Side-chain substitutions in a nanobody directed at a DUF59 protein

The target is a DUF59 domain-containing protein, and the chain used here may be a single domain of it. The site is a mostly helical surface, bordered by loops, where hydrophobic side chains lie among acidic ones.

Target sequence: MVSTEDIYLAISDIYDPEIRVNIVDLGLIYDVKINDKNVLIKMTLTSPNCPASPEIKNNVEKTVKGLKGVESVELELIWDPPWDPSRMSEEARLELGYDVFN

Starting nanobody sequence: QVQLVESGGALVQPGGSLRLSCAASGFSHSTAFMRWYRQAPGKEREWVAYILASHDQISYEDSVKGRFTISRDDARNTVYLQMNSLKPEDTAVYYCAKLWLTPSLIISTSWGQGTQVTVSS

Structure prediction before any mutation:
């Protein structure tokens, strides 16, 4: 049976093309729900008009659907609450200089 | 502290086979979330194969499917990569990594030092 941990680890090599941080450490994943073999992922992007949105969405869906025990994946892009840099891991913020400039 | 030591890298001819090992030691001896990566000269590091928390979750990068096999021995805290039908494009430093998800939903990673695999005539 697939776990939420498996899902987070599987998608952890998917990176934001503008910010060189994986989408998990960026804080883009708001929720992961598993009902039997059906996975719902609620996630956001760094902005609503991100041009990489279709590629990131497709990569997440393909990666999670490829896991053993997953029959369907629904990815819901949500914008409330909006993403901001405070959602990143502390290490990611320091590497990108967010805390230094703010 | 987790330490990972890769071994088994060598020079082999095209079509040859090689078995890489990644031995884990330290405070955590688990091999539950192990990945193999590789980095060819002048290229970005790429994942090759992984085993997720459930022992049945194994995946391969498309270019190695059918040729490479990842496996593990929990009693020895060791993960293996069996590489068959090797090609010159498989030439790279191969790294193992242990990944886990923290309670804060952040990915933590420990890396090995790497082992060189060279495939040439």
């Amino acid at each position: 049976m697939v776990s939420t941990e498996d899902i987070y680890l599987a998608i952890s090599d998917i990176y934001d093309p503008e910010i060189r941080v994986n989408i998990v450490d960026l804080g883009l994943i708001y929720d992961v729900k598993i009902n039997d073999k059906n996975v719902l992922i609620k996630m956001t992007l760094t902005s609503p008009n991100c041009p990489a949105s279709p590629e990131i969405k497709n990569n997440v869906e393909k990666t999670v659907k490829g896991l053993k025990g997953v029959e369907s994946v629904e990815l819901e892009l949500i914008w409330d609450p909006p993403w901001d840099p405070s959602r990143m891991s502390e290490e990611a913020r320091l590497e990108l200089g967010y805390d230094v400039f703010n | 502290q987790v330490q990972l030591v890769e071994s088994g890298g060598a020079l082999v001819q095209p079509g040859g086979s090689l078995r890489l090992s990644c031995a884990a030691s330290g405070f955590s001896h688990s091999t539950a979330f192990m990945r193999w990566y590789r980095q060819a000269p002048g290229k970005e590091r790429e994942w090759v194969a992984y085993i997720l928390a459930s022992h049945d979750q194994i995946s391969y990068e498309d270019s190695v499917k059918g040729r490479f096999t990842i496996s593990r021995d929990d009693a020895r805290n060791t993960v293996y990569l069996q590489m068959n039908s090797l090609k010159p494009e498989d030439t790279a430093v191969y790294y193992c990594a242990k990944l886990w998800l923290t309670p804060s939903l952040i990915i933590s990673t420990s890396w090995g030092q790497g082992t060189q695999v060279t495939v040439s005539s």

All structures and binding outcomes described here are computed predictions, and none is an experimental measurement. Residues are numbered sequentially along each chain, without an antibody numbering scheme.

The nanobody starts with all three binding loops engaged. CDR1 meets target Glu5, Leu9 and Asp13, while CDR2 meets Asp6, Leu67 and Lys68. CDR3 covers a target patch that includes Tyr8, Ser12, Val24 and Asp25. Every substitution is made in the nanobody, and each variant is compared with the parent sequence, meaning the best design up to that point.

Changing isoleucine 107 to histidine in CDR3 lowers predicted affinity. Ile107 rests against target Leu9, Ser12, Val24 and Asp25, and its backbone hydrogen-bonds to Asp25. The variant cannot be placed reliably on the target, but a flat, polar ring plausibly suits this partly hydrophobic patch less well than a branched hydrocarbon.

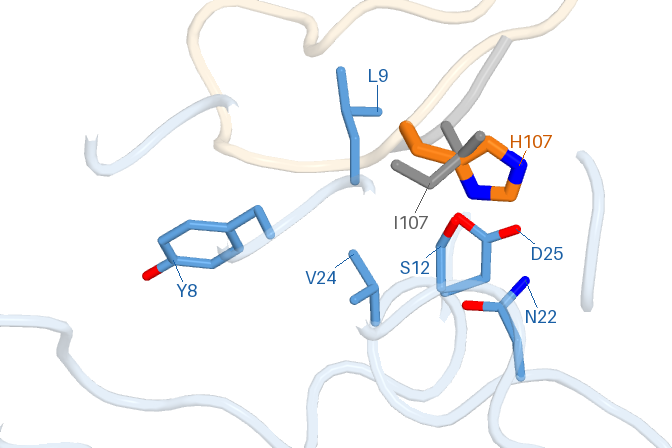
Isoleucine 107 to histidine, with the old side chain in gray, the new one in orange and target residues, including Leu9, Ser12, Val24 and Asp25, in blue. Only one of the repeated predictions is pictured each time, with dashes for its possible hydrogen bonds; a bond that most other predictions lack is treated as absent in the text.

A variant combining arginine 35 to leucine, alanine 53 to leucine and isoleucine 107 to valine is predicted to bind more weakly. In the parent, Arg35 of CDR1 forms a salt bridge with target Asp13 and a hydrogen bond to the Leu9 backbone, while the backbone of Ala53 in CDR2 bonds to target Asp6. No dependable structure emerges. Leucine cannot replace the salt bridge and valine offers less packing surface, but their costs cannot be separated.

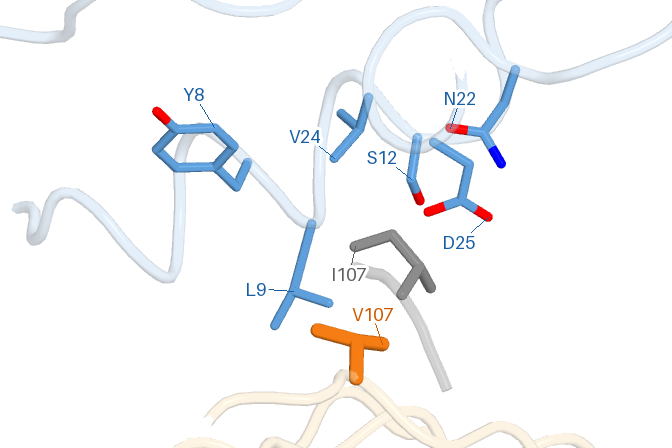
Isoleucine 107 to valine, overlaid on the parent's pose near target Leu9, Ser12, Val24 and Asp25.

Tyrosine 50 to phenylalanine, together with leucine 101 to isoleucine, is expected to reduce affinity. Tyr50 in CDR2 only grazes target Ala10, whereas Leu101 in CDR3 lies against target Glu5 and Tyr8. The new geometry is uncertain, so either the missing hydroxyl or the shifted branch could be responsible.

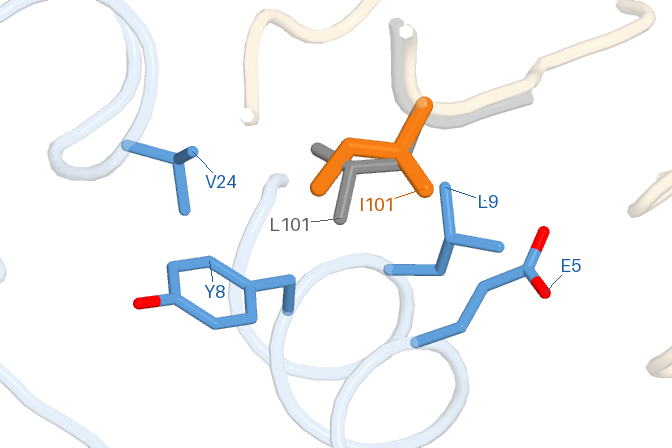
Leucine 101 to isoleucine, with target Glu5, Tyr8, Leu9 and Val24.

With isoleucine 106 to serine, predicted affinity rises sharply. Ile106 in CDR3 presses against target Ser89, while the serine just brushes Ser89 and Asp25. Elsewhere, nanobody Phe33 loses its contact with target Glu5, and Ala53 its bond to target Asp6. These losses do not explain the gain, although a small hydroxyl side chain may be better suited to such polar neighbors. This variant becomes the parent sequence.

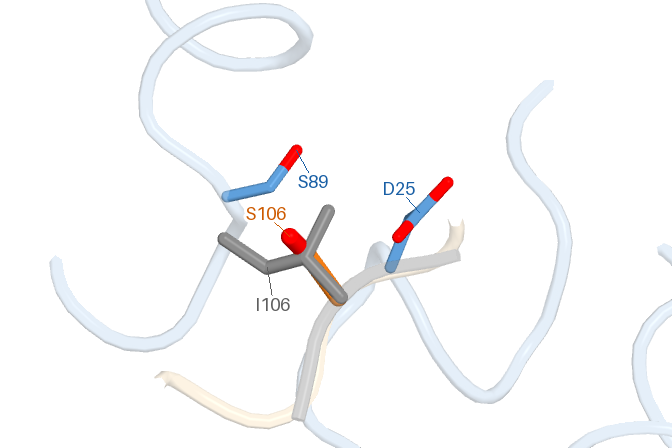
Isoleucine 106 to serine, with target Asp25 and Ser89.

Leucine 105 to glutamate is predicted to impair binding severely. Leu105 in CDR3 lies against target Tyr8, and the variant has no trustworthy bound arrangement. A carboxylate is probably a poor substitute for hydrocarbon beside an aromatic residue, particularly on an already acidic surface.

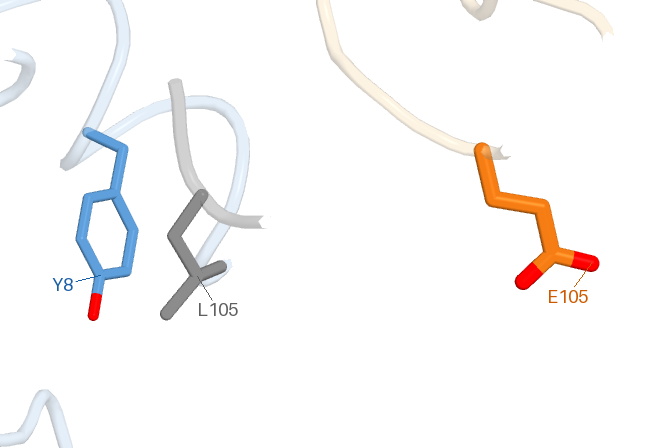
Leucine 105 to glutamate, superimposed on the parent's pose beside target Tyr8.

On changing leucine 101 to methionine, the modelled interaction gets much weaker. In this parent, Leu101 contacts target Glu5 and Tyr8 and makes a backbone hydrogen bond to Glu5. Methionine keeps the packing and reaches target Leu9, but the hydrogen bond disappears. Nanobody Tyr37 gains a hydrogen bond to target Asp13, and nanobody Asp62 a salt bridge to target Lys62. The lost bond and methionine's flexibility may outweigh these additions, though the contacts alone do not explain so large a drop.

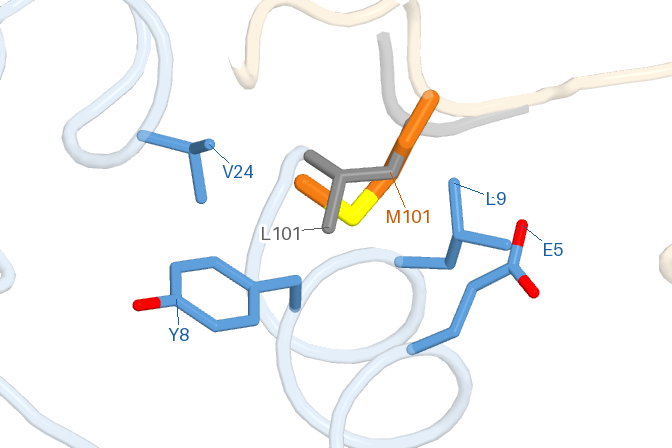
Leucine 101 to methionine, with target Glu5, Tyr8, Leu9 and Val24.

Leucine 101 to tyrosine is expected to reduce affinity greatly. It is unclear how this variant would sit, but the space that leucine occupies beside target Glu5 and Tyr8 may not accept a long, rigid ring.

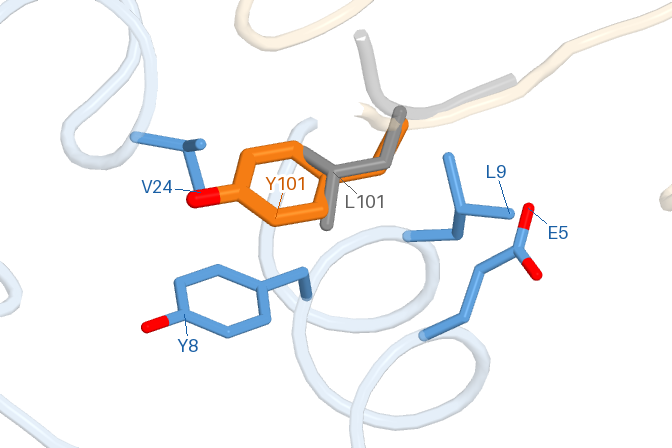
Leucine 101 to tyrosine, with target Glu5, Tyr8, Leu9 and Val24.

Pairing histidine 55 to tyrosine with glutamine 57 to phenylalanine in CDR2 makes predicted affinity fall steeply. His55 hydrogen-bonds to the backbone of target Met1, whereas Tyr55 finds no lasting partner. Phe57 retains glutamine's contacts with target Leu67 and Lys68 and adds Val2 and Asp6, but loses the hydrogen bond to the Lys68 backbone. Broader packing may be a poor exchange for that bond, although neither substitution is tested alone.

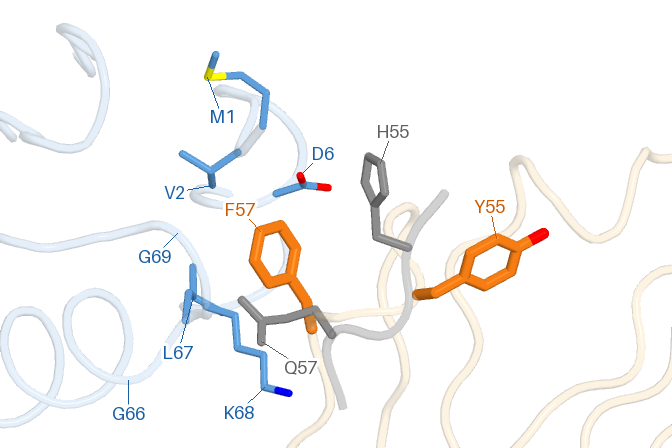
Glutamine 57 to phenylalanine and histidine 55 to tyrosine, with target Met1, Val2, Asp6, Leu67 and Lys68.

The variant carrying arginine 35 to lysine, leucine 52 to histidine and leucine 101 to glutamate is predicted to bind far more weakly. The parent residues touch target Leu9 and Asp13, Asp6, and Glu5 and Tyr8, respectively, and their replacements cannot be located with confidence. Repulsion between nanobody Glu101 and target Glu5 is one possible cause, and lysine's more limited hydrogen bonding is another.

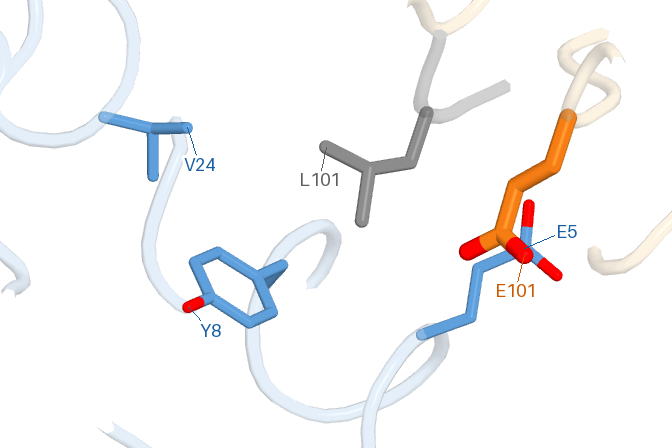
Leucine 101 to glutamate, overlaid on the parent's pose near target Glu5, Tyr8 and Val24.

Phenylalanine 33 to arginine with leucine 101 to arginine is predicted to impair binding greatly. Phe33 in CDR1 covers target Leu9 and Ala10, and Leu101 lies on target Glu5 and Tyr8. No convincing complex results. Positive charge might seem suited to an acidic helix, but here it probably displaces useful nonpolar packing.

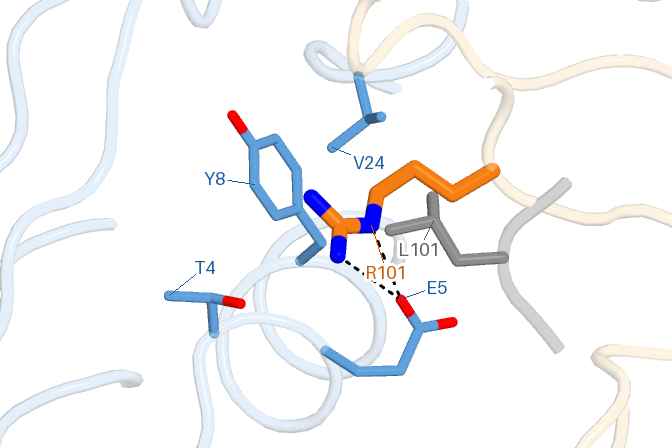
Leucine 101 to arginine, with target Thr4, Glu5, Tyr8 and Val24.

After leucine 99 to phenylalanine, the modelled interaction gets much weaker. Leu99 in CDR3 makes only glancing contact with target Leu9 and Ser12, and the variant's placement is unresolved. So light a contact explains little, but the larger ring may crowd the interface or disturb the loop.

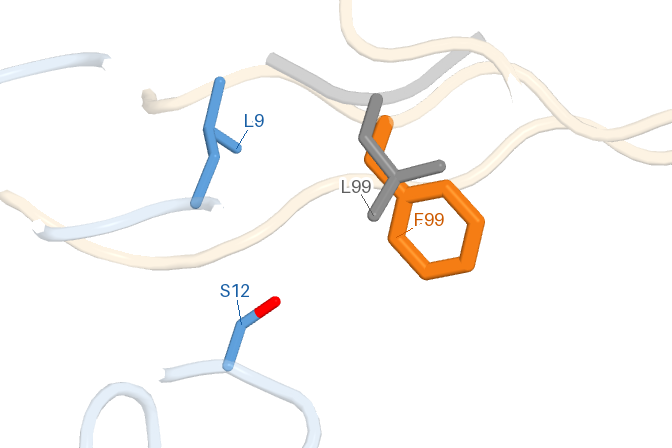
Leucine 99 to phenylalanine, with target Leu9 and Ser12.

Combining phenylalanine 33 to serine, leucine 99 to threonine and leucine 105 to glycine lowers predicted affinity sharply. These substitutions remove hydrocarbon facing target Tyr8, Leu9, Ala10 and Ser12, and leave no reliable model of the complex. Glycine has no side chain to lay against Tyr8 and may loosen CDR3, but its share of the loss is unknown.

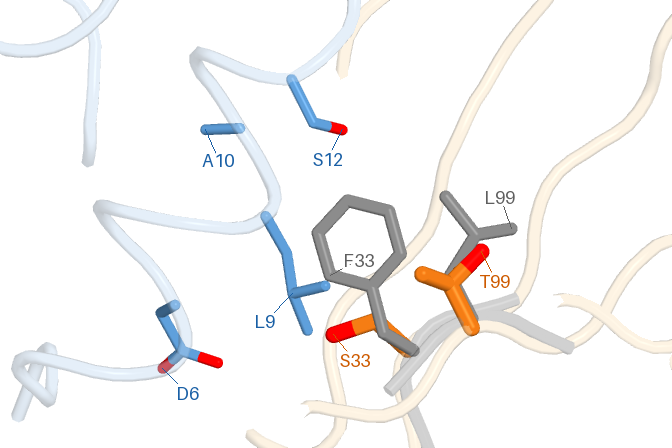
Phenylalanine 33 to serine and leucine 99 to threonine, superimposed on the parent's pose near target Asp6, Leu9, Ala10 and Ser12.

Combining phenylalanine 33 to serine, histidine 55 to isoleucine and leucine 99 to valine is expected to enhance affinity. Ser33 keeps contact with target Leu9 but not Ala10, Ile55 gives up the bond to target Met1, and Val99 touches the target as lightly as leucine does. Nanobody Arg35 gains a hydrogen bond to target Ser12, and nanobody Tyr37 both bonds to and rests on target Asp13. Smaller side chains may let these polar groups approach, though no single substitution can be credited. All three pass into the new parent sequence.

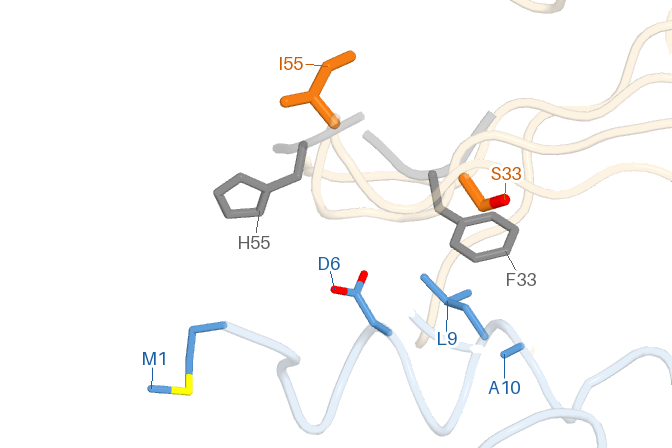
Histidine 55 to isoleucine and phenylalanine 33 to serine, with target Met1, Asp6, Leu9 and Ala10.

With leucine 52 to lysine, the nanobody is predicted to bind much more weakly. Leu52 in CDR2 now sits against target Asp6, Leu9 and Ala10. Lysine only skims Asp6 and Ala10 and forms no salt bridge, while nanobody Tyr37 loses its packing on target Asp13. The position appears to need nonpolar bulk despite the acid nearby.

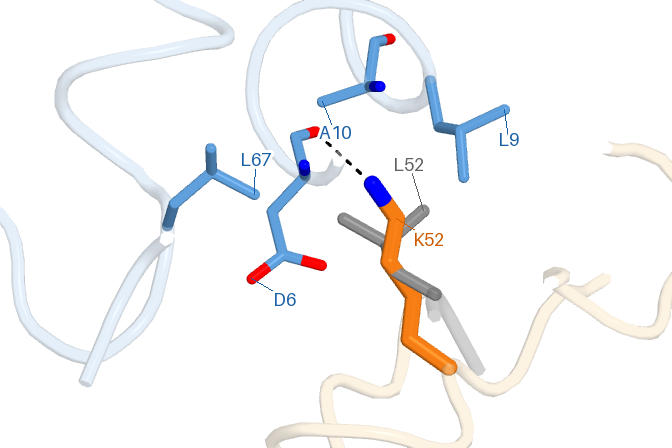
Leucine 52 to lysine, with target Asp6, Leu9, Ala10 and Leu67.

Tyrosine 50 to isoleucine, leucine 52 to methionine and glutamine 57 to glutamate together are predicted to impair binding. Position 50 trades faint contacts with target Ala10, Thr63 and Leu67 for one with Asp13, and Met52 loses target Leu9. Glu57 keeps the hydrogen bond to the target Lys68 backbone but no longer packs against that residue. Thinner packing across CDR2 is a plausible explanation.

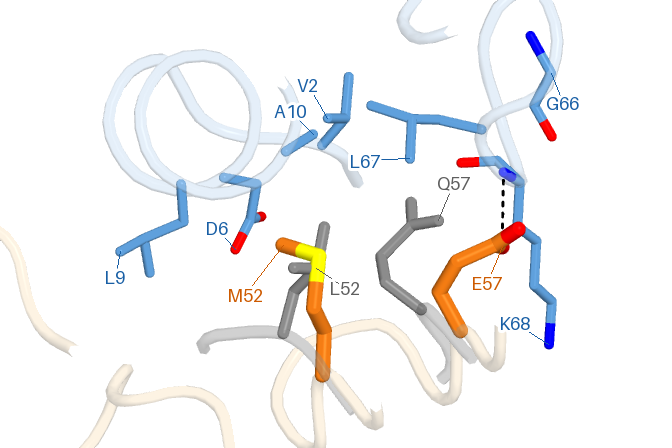
Leucine 52 to methionine and glutamine 57 to glutamate, with target Asp6, Leu9, Ala10, Leu67 and Lys68.

When glutamine 57 to isoleucine accompanies isoleucine 107 to asparagine, predicted affinity falls a long way. The variant has no well-defined position on the target. Isoleucine lacks the amide that can bond to the target Lys68 backbone, and asparagine brings a polar group to the patch around target Val24, so both may be mismatched.

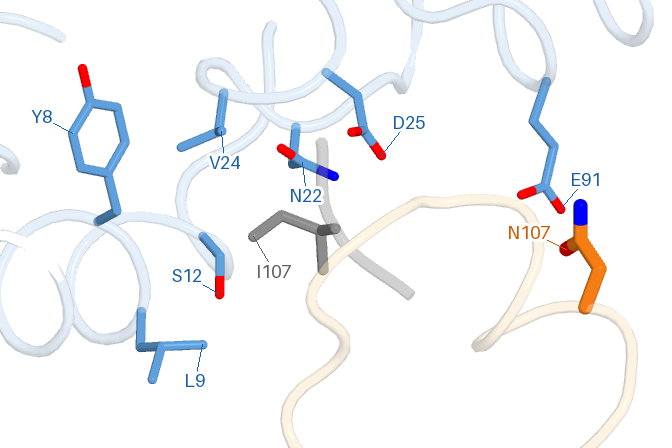
Isoleucine 107 to asparagine, overlaid on the parent's pose near target Ser12, Val24 and Asp25.

Histidine 29 to valine with serine 33 to phenylalanine, both in CDR1, is predicted to improve binding. Neither residue at position 29 makes persistent contact with the target, and the restored Phe33 touches target Leu9 as serine does. Nanobody Tyr37 loses its contacts with target Asp13, and Leu52 its contact with target Ala10. The contacts do not account for the gain, although the ring may cover Leu9 more fully. Both substitutions are carried forward.

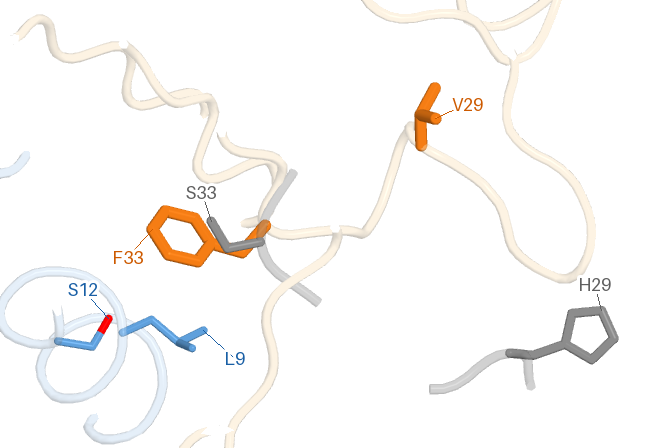
Serine 33 to phenylalanine and histidine 29 to valine, with target Leu9 and Ser12.

Arginine 35 to tyrosine with isoleucine 107 to tryptophan makes the modelled interaction far weaker. In the parent, Arg35 hydrogen-bonds to target Ser12 and pairs with the charge of Asp13. No credible bound structure is obtained, but tyrosine cannot form that salt bridge, and tryptophan may be too large for the space between target Ser12, Val24 and Asp25.

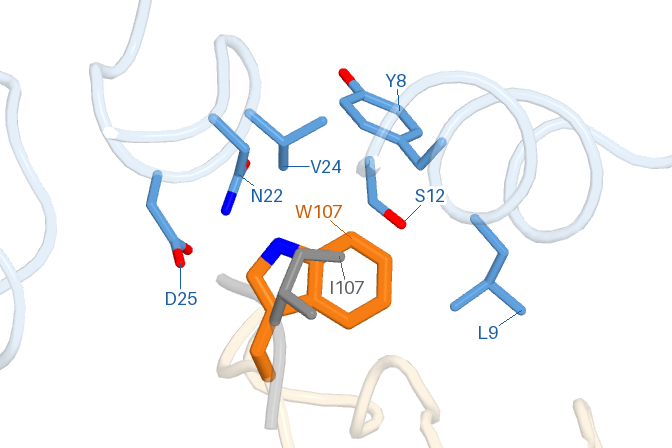
Isoleucine 107 to tryptophan, superimposed on the parent's pose near target Ser12, Val24 and Asp25.

Phenylalanine 33 to leucine with isoleucine 55 to leucine leaves predicted affinity about unchanged. Leu33 maintains the contact with target Leu9. Ile55 in this parent lies against target Val2 and Leu67, and Leu55 keeps both while adding Asp6. Nanobody Gln57 gains a bond to the target Gly66 backbone and Leu101 reaches target Leu9, without evident benefit. The pair behaves as a conservative exchange, and the parent sequence is retained.

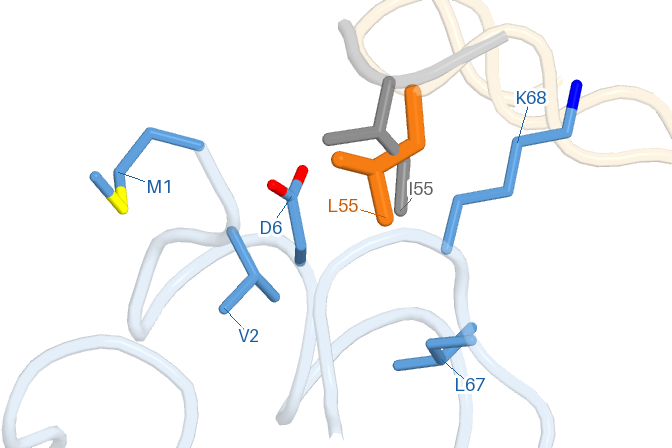
Isoleucine 55 to leucine, with target Val2, Asp6 and Leu67.

The best design overall carries histidine 29 to valine, histidine 55 to isoleucine, leucine 99 to valine and isoleucine 106 to serine. It is predicted to bind far more tightly than the starting nanobody, and its interface is modelled with confidence.

Final nanobody sequence: QVQLVESGGALVQPGGSLRLSCAASGFSVSTAFMRWYRQAPGKEREWVAYILASIDQISYEDSVKGRFTISRDDARNTVYLQMNSLKPEDTAVYYCAKVWLTPSLSISTSWGQGTQVTVSS

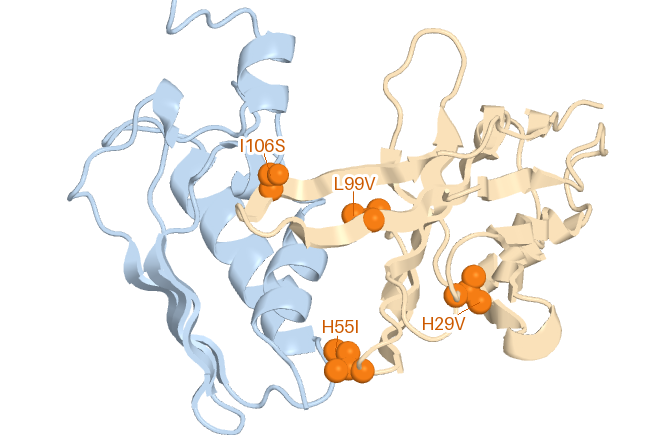
The whole final complex, with the target in pale blue, the nanobody in pale orange and side chains that differ from the start as orange spheres.

For this target, the predictions favor branched hydrocarbon side chains in CDR3, with Leu101 against target Glu5 and Tyr8, and Ile107 against target Ser12, Val24 and Asp25. In the same loop, serine is preferred to isoleucine at 106, and leucine to glutamate at 105. Nonpolar packing continues with Phe33 on target Leu9, Leu52 beside target Asp6 and Ile55 on target Val2 and Leu67, and leucines at 33 and 55 together serve about as well.

The favored design also relies on well-placed polar groups. Arg35 engages target Ser12 and Asp13, Ser54 bonds to target Asp6, and Asp56 and Gln57 bond to target Lys68. From the framework, Glu44 pairs with target Arg20 and Trp47 rests on target Asp13, though neither is varied here. The predictions disfavor lysine at 52, phenylalanine at 99, methionine or tyrosine at 101 and histidine at 107. More broadly, they argue against trading a fitted hydrophobic side chain for a charged or bulkier one, and against taking added contacts alone as a sign of a better design.